Minibinder variants against actin-related protein 2/3 complex subunit 3

Target sequence: MPAYHSNLMDTNTKLVGNMALLPLKTQFKGPAPKETKDSDIIDEAIYYFKANVFFKNYEIKNEADRTLIYITLYISECLKKLQKCSNRNQGEKEMYTLGITNFPIPGEPGFPLNAMYAKPVDKQEEETMRAYLQQLRQETGLRLCDKVFDPQTDKPSKWWLCFVKKQFMNKSLSAPGQ

Starting binder sequence: PDYLRELRRALARLETASEEDREEAEGAFLAAFFNALDRLIENLEEPEDDEEWRFLERMADRYNEYQERRERRRRQ

Predicted starting complex, target first:
């Protein structure tokens, strides 16, 4: 089934900037509400990643797509690090470090999609946005370790690594310029 | 394989579709792409040396080029 856009937006979803502040299934502290359903936006992003990562043009349908895009860009950062890891334990250490890295947020120099994202309106929203994006990063990295490392060989799966050279929307969270 | 021929056919149809038919043709291409991707991943041992994987990558590149040309025309 082809599905490249988030299905999690509704009329009551809170925003941070123009990103949906969607519930998460996570133990990492932050502003996300607790997701009680079986699936959250991170599950959605990981599932769609294998197809979405090939594409340069992505039409944003709503605020949940902006959250999906962010996670998709972050998965690429994770895979760049994980390809260099010898085993799952090293991968978990690298994902911990990457998750707490202070990436630019919407409105800051270096954020790759400033034209499509709204900056925070005040300091409180800025702090919420930073905390939410870190929560997304921490949980995504954790889940990717479970999926990327082959339980029999303890090495990164070859098919996950085939996406390392792809660049969703020609953008990267870590690249200079946009 | 039938799924790669279907993918090529769907992209060719999209590239020649009228604006009226474009959205439907694009949906068909994306569905064919996702299906081909799923089929290839199940059997992929060495993606960098796999001719079918490279074919899929070429189809994605061609779609991206089509979209870039379309965006340029719309801006002019």
């Amino acid at each position: 089934m082809p599905a490249y856009h988030s299905n999690l937006m509704d009329t009551n979803t809170k925003l941070v900037g123009n990103m949906a502040l969607l519930p998460l299934k996570t133990q990492f502290k932050g502003p996300a509400p607790k997701e009680t359903k079986d699936s959250d936006i991170i599950d959605e992003a990981i599932y769609y990643f294998k197809a979405n990562v090939f594409f340069k043009n992505y039409e944003i349908k709503n605020e949940a797509d902006r959250t999906l895009i962010y996670i998709t860009l972050y998965i690429s950062e994770c895979l760049k690090k994980l390809q260099k890891c010898s085993n799952r334990n090293q991968g978990e250490k690298e994902m911990y470090t990457l998750g707490i890295t202070n990436f630019p947020i919407p409105g800051e120099p270096g954020f790759p999609l400033n034209a499509m994202y709204a900056k925070p309106v005040d300091k409180q929203e800025e702090e919420t946005m930073r905390a939410y994006l870190q929560q997304l990063r921490q949980e995504t990295g954790l889940r990717l370790c479970d999926k990327v490392f082959d339980p029999q060989t303890d090495k990164p799966s070859k098919w996950w690594l085939c996406f390392v050279k792809k660049q969703f929307m020609n953008k990267s969270l870590s690249a200079p310029g946009q | 394989p039938d799924y790669l021929r279907e993918l090529r056919r769907a992209l060719a149809r999209l590239e020649t579709a009228s604006e009226e038919d474009r959205e439907e043709a694009e949906g068909a291409f994306l569905a064919a792409f996702f299906n081909a991707l799923d089929r290839l991943i199940e059997n992929l041992e060495e993606p960098e040396d796999d001719e079918e994987w490279r074919f899929l990558e070429r189809m994605a590149d061609r779609y991206n080029e089509y979209q870039e040309r379309r965006e340029r025309r719309r801006r002019q």

All structures and changes in binding here come from computation, not measurement.

Round 1. The Glu46→Asp variant is assessed; predicted verdict, inconsequential. Binder loop residue Glu46 forms a salt bridge with target Lys158, which the shorter Asp only grazes. That bridge seems dispensable in this setting. The starting design remains the parent sequence.

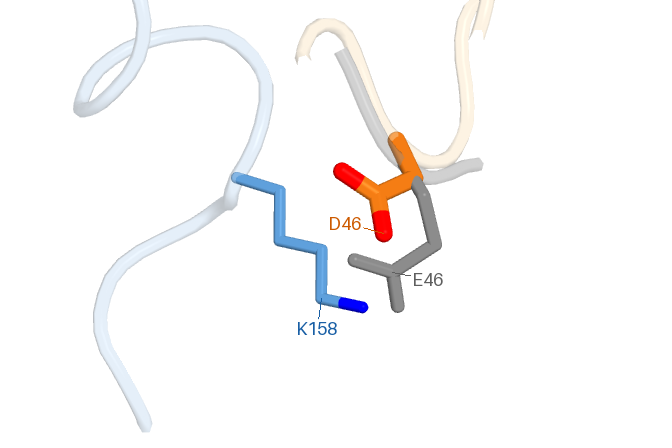
Glu46→Asp beside target Lys158, with the old side chain gray, the new one orange and the target blue. Throughout, dashed lines are the polar contacts of just the one model drawn; some don't hold up in repeat predictions, and the text doesn't count them.

Round 2. The predicted affinity of Glu57→Arg, set against the parent sequence, comes out far behind. Glu57, on binder helix 3, lies against target Lys166 and forms a salt bridge with it. The variant cannot be placed reliably on the target, plausibly because Arg turns that attraction into repulsion.

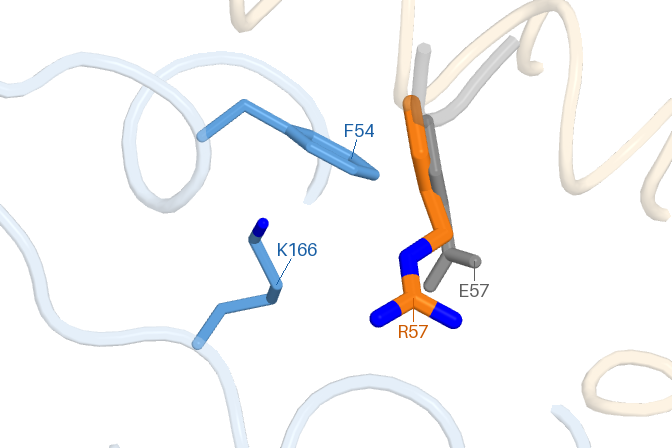
Glu57→Arg with target Phe54 and Lys166.

Round 3. Should Leu37→Tyr + Glu57→Asp + Ala60→Gln be adopted, the target is expected to be held far more weakly. Leu37, on binder helix 2, nestles against target Lys50, Ala51 and Phe54. On helix 3, Glu57 pairs with target Lys166 and Ala60 meets target Phe54. No dependable binding mode emerges. Crowding around Phe54 and a shortened acid could both contribute.

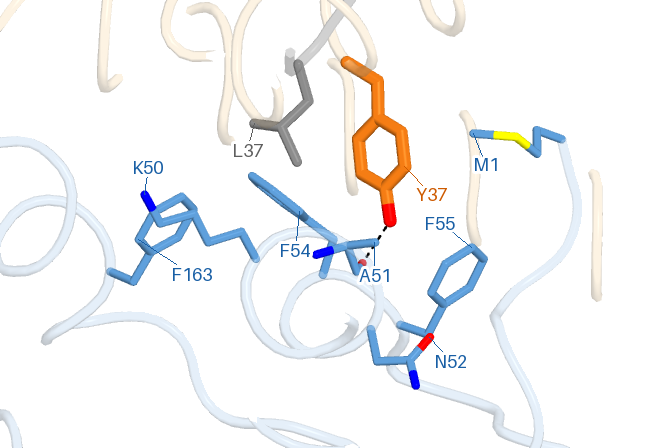
Leu37→Tyr among target residues including Lys50, Ala51, Phe54 and Phe55.

Round 4. For Ala31→Glu, the predicted verdict is strongly beneficial. Ala31, on binder helix 2, has no lasting contact, and Glu only brushes target Tyr4. Nearby, binder Phe34 gains a backbone hydrogen bond to Tyr4. Better seating of the helix may be responsible, since the glutamate's own contact hardly explains so large a gain. This variant becomes the parent sequence.

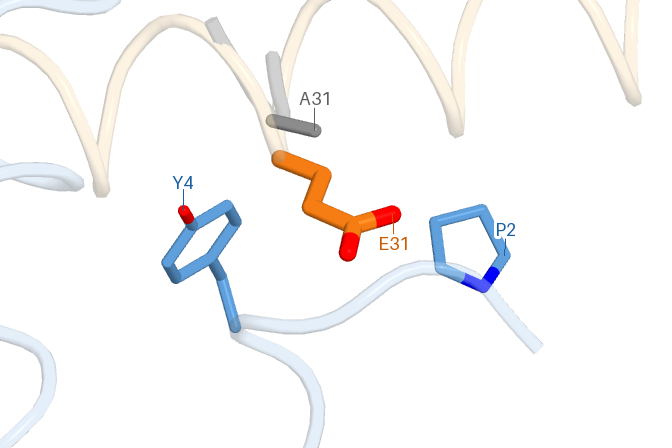
Ala31→Glu with target Pro2 and Tyr4.

Round 5. In computed affinity, Phe33→His + Phe34→His + Gln67→Ala comes out behind the parent sequence. On binder helix 2, position 33 gives up target Ala51, Phe54 and Phe55. Position 34 still rests on target Tyr4 but loses the backbone hydrogen bond, along with target Tyr47 and Ala51. On helix 3, position 67 lets go of target Asn57, while Tyr63 picks up target Pro2. The smaller, more polar histidines probably suit this nonpolar patch poorly, though Ala67 may share the cost.

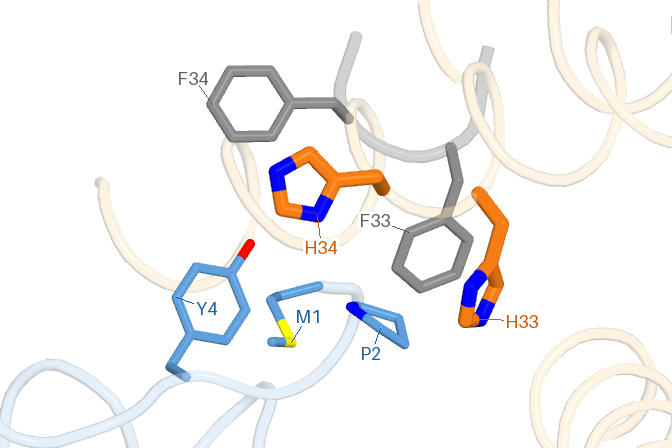
Phe34→His and Phe33→His with target Met1, Pro2 and Tyr4, the old binder laid onto the new pose.

Round 6. With Phe34→Asp + Leu44→Met + Pro47→Phe, the predicted hold on the target is much weaker. The binder shifts, and its residue 34 trades target Tyr4, Tyr47 and Ala51 for Pro2. In the binder loop, position 44 loses target Trp159, while position 47 keeps it but loses target Cys162. Binder Trp53 also parts from Trp159. A charge in the aromatic patch and a reshaped loop are both plausible causes.

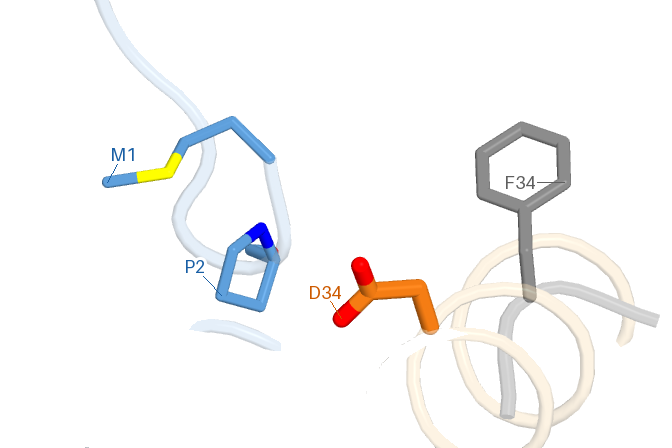
Phe34→Asp with target Met1 and Pro2, the old binder superposed on the new pose.

Round 7. Glu24→Ala + Glu46→Asp + Gln67→Val is assessed; predicted verdict, detrimental. Binder position 24, on helix 2, has no stable contact before or after, and position 67 keeps touching target Asn57. Asp46 drops the salt bridge to target Lys158. Binder Phe34 loses its hydrogen bond to target Tyr4, and binder Pro47 and Trp53 leave target Trp159. Asp46 alone is neutral in round 1, so the cost may lie in the other mutations or the combination.

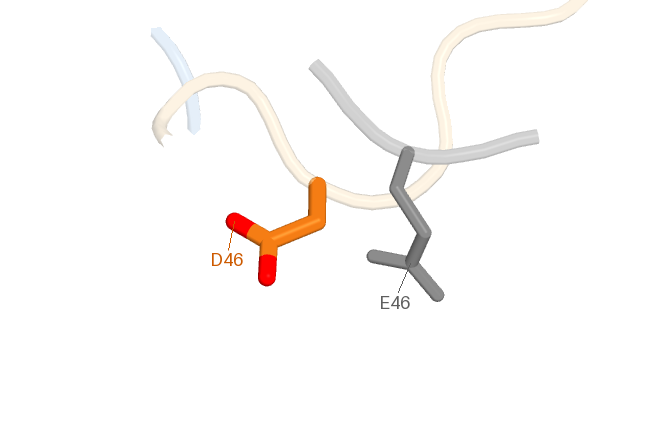
Glu46→Asp, the old binder laid onto the new pose, with no target residue near enough to draw.

Round 8. The modelled affinity of Asp38→Leu falls far behind that of the parent sequence. Asp38, on binder helix 2, bridges to target Lys50 in the starting design but has no steady partner in the parent sequence. Leu skims target Tyr4, binder Phe34 stops packing against that ring, and binder Ile41 gains target Lys50. The cost may be indirect, through Phe34, or reflect the removal of a charge near Lys50.

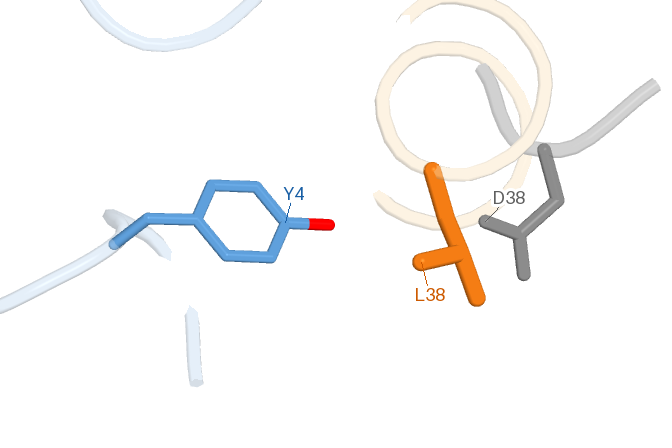
Asp38→Leu with target Tyr4, the old binder superposed on the new pose.

Round 9. Should Glu57→Ala be adopted, the target is predicted to be held far more weakly. The salt bridge to target Lys166 disappears, leaving glancing contact with it and target Phe54, although binder Asn64 gains target Phe55. Ala adds neither bulk nor positive charge, so this result and round 2 together suggest that the acid itself matters.

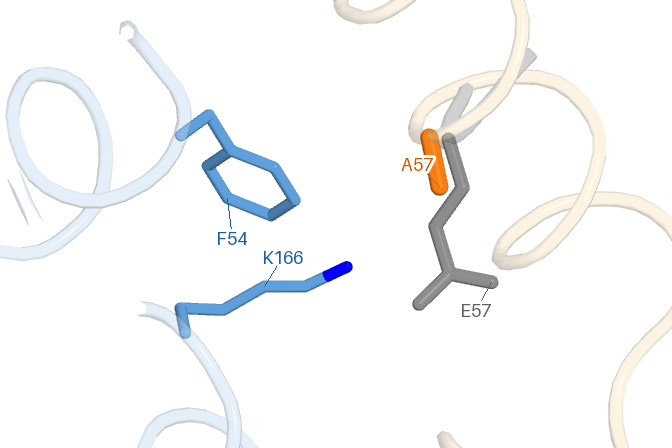
Glu57→Ala with target Phe54 and Lys166.

Round 10. For Ile41→Phe + Leu44→Gly + Glu46→Asp, the computed verdict is beneficial. All three lie in the binder loop. Where Ile41 meets only target Trp159, Phe reaches target Lys50, Trp159, Trp160 and Phe163. Gly44 replaces side-chain packing against Trp159 with a backbone hydrogen bond, and Asp46 now lies against target Lys158 and keeps the salt bridge. Binder Asp38 gains a hydrogen bond to target Tyr47, while binder Glu42 and Asp50 settle against Trp159. The ring may fill an aromatic hollow as glycine lets the loop draw closer, but their effects are not separated. All three mutations enter the parent sequence.

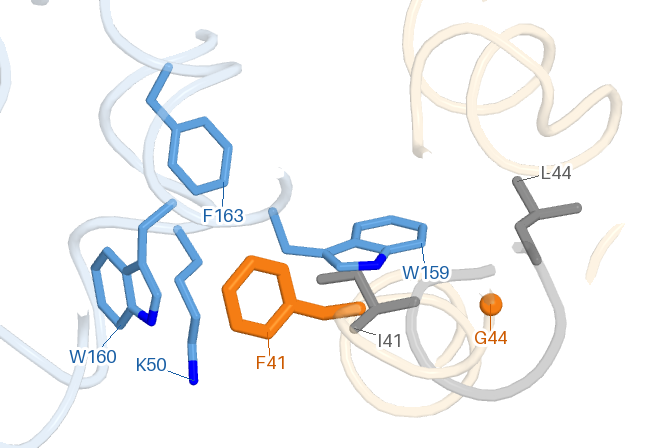
Ile41→Phe and Leu44→Gly with target Lys50, Trp159, Trp160 and Phe163.

Round 11. The predicted affinity of Glu42→Leu comes out about even with the parent sequence. Either side chain at this binder loop position leans on target Trp159, suggesting that the contact needs no charge and gains little from extra hydrophobicity. Glu42 stays.

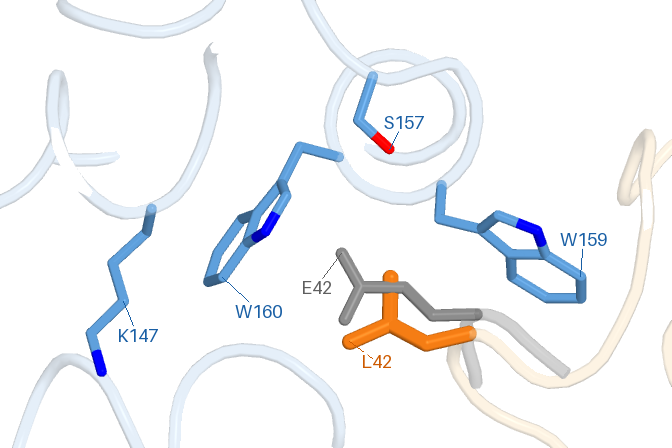
Glu42→Leu with target Lys147, Ser157, Trp159 and Trp160.

Round 12. Adopting Asp50→Leu + Trp53→Leu + Tyr63→Ile is expected to loosen the hold on the target greatly. Binder loop residue Asp50 touches target Trp159. On helix 3, Trp53 spans target Phe54, Trp159, Cys162 and Phe163, and Tyr63 meets target Phe55. The variant yields no trustworthy pose. Losing the broad indole ring is a plausible cause, though it is not tested alone.

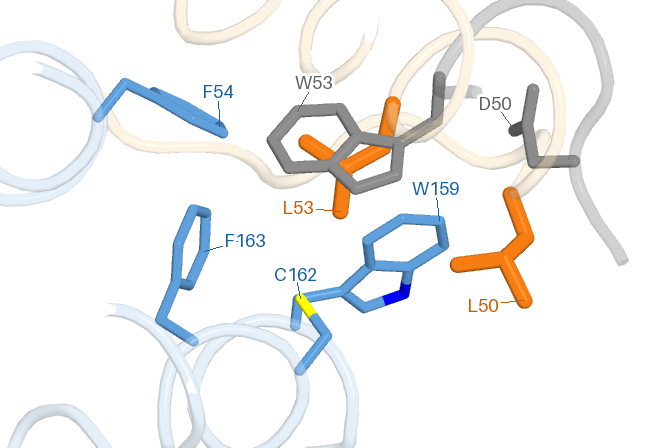
Trp53→Leu and Asp50→Leu with target Phe54, Trp159, Cys162 and Phe163.

Round 13. Asn64→Lys is assessed; predicted verdict, strongly detrimental. Asn64, on binder helix 3, hydrogen-bonds to the backbone of target Phe54 and Lys56 and rests against the latter. With Lys, the binder's placement is uncertain. A long cation probably cannot replace a compact amide that both donates and accepts hydrogen bonds, especially beside another lysine.

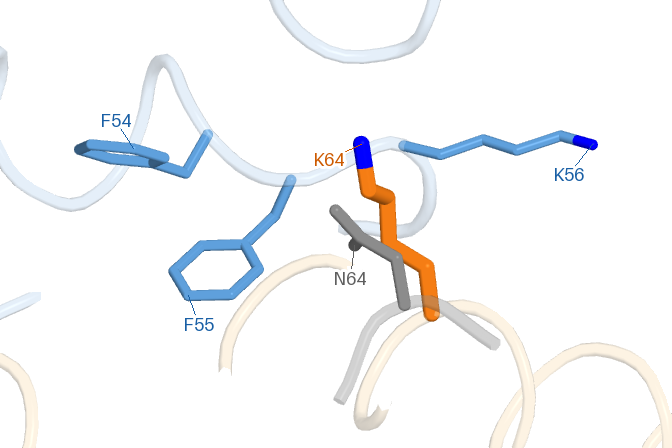
Asn64→Lys with target Phe54, Phe55 and Lys56.

Round 14. In modelled affinity, Glu45→Ile trails the parent sequence. Binder loop residue Glu45 only grazes target Lys158 and Trp159, and Ile grazes just the latter. Elsewhere, binder Asp38, Phe41 and Glu42 lose target Tyr47, Trp160 and Trp159 respectively, while binder Leu56 gains target Phe54. The branched, nonpolar side chain may disturb the loop shape that positions its neighbours.

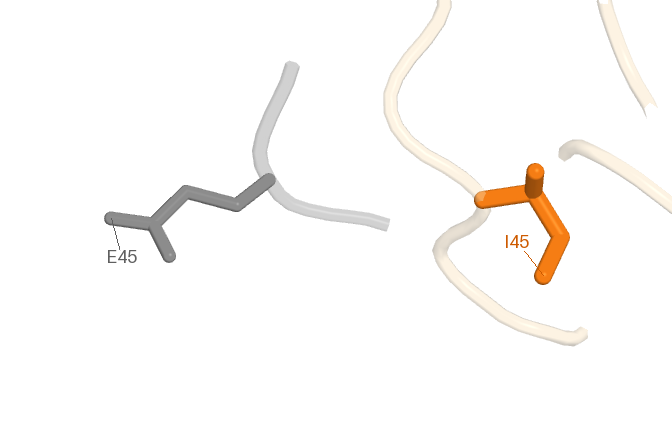
Glu45→Ile, the old binder laid onto the new pose, with no target residue within drawing distance.

Round 15. Should Phe33→Trp + Phe41→Trp + Asp46→Ile be adopted, the predicted grip is far weaker. Binder Trp33 keeps target Phe54 and Phe55 but loses Ala51, and binder Trp41 reaches the same partners as Phe. Ile46 exchanges the salt bridge with target Lys158 for contact with target Trp159. Binder Glu42 and Pro47 leave Trp159, and Pro47 also leaves Lys158. Oversized rings and the missing acid may each play a part. The parent sequence stands.

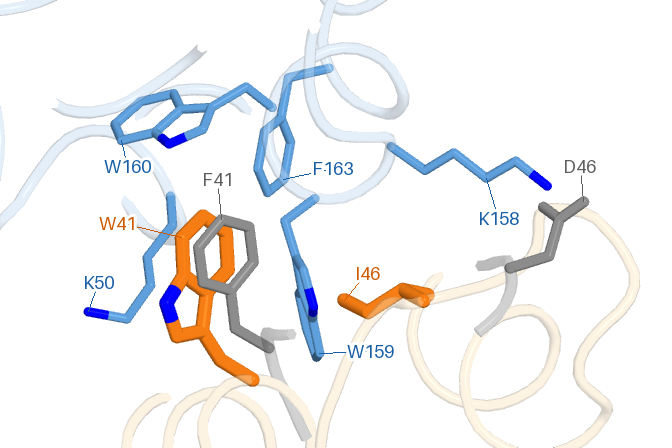
Phe41→Trp and Asp46→Ile with target Lys50, Lys158, Trp159, Trp160 and Phe163.

The best of the series is the round 10 variant, carrying Ala31→Glu + Ile41→Phe + Leu44→Gly + Glu46→Asp. It is predicted to bind far better than the start, with a confidently modelled interface.

Final sequence: PDYLRELRRALARLETASEEDREEAEGAFLEAFFNALDRLFENGEDPEDDEEWRFLERMADRYNEYQERRERRRRQ

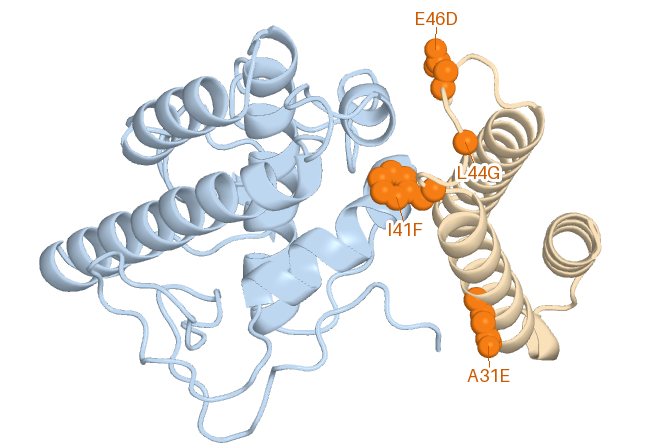
The final complex, with the target pale blue, the binder pale orange and side chains that differ from the start as orange spheres.

The predictions favor a nonpolar, largely aromatic binding face. Binder Leu30, Phe33, Phe34 and Leu37 cover the patch around target Tyr4, Ala51, Phe54 and Phe55, supported by binder Ala60 and Tyr63. Binder Phe41, Pro47 and Trp53 gather around target Trp159, with Gly44 supplying a backbone hydrogen bond. Most evidence for these residues comes from contacts and combined mutations.

Single mutations support the binder's polar residues more directly: Glu31 near target Tyr4, Asp38 near target Tyr47, Glu45 in the loop, Glu57 opposite target Lys166 and Asn64 against the target backbone. Either acid at binder position 46 can pair with target Lys158, depending on the loop, and position 42 accepts Glu or Leu. The predictions disfavor removing or reversing the charge at 57, Lys at 64, Leu at 38 and Ile at 45, as well as combinations that shrink or enlarge the central aromatic rings or make them polar.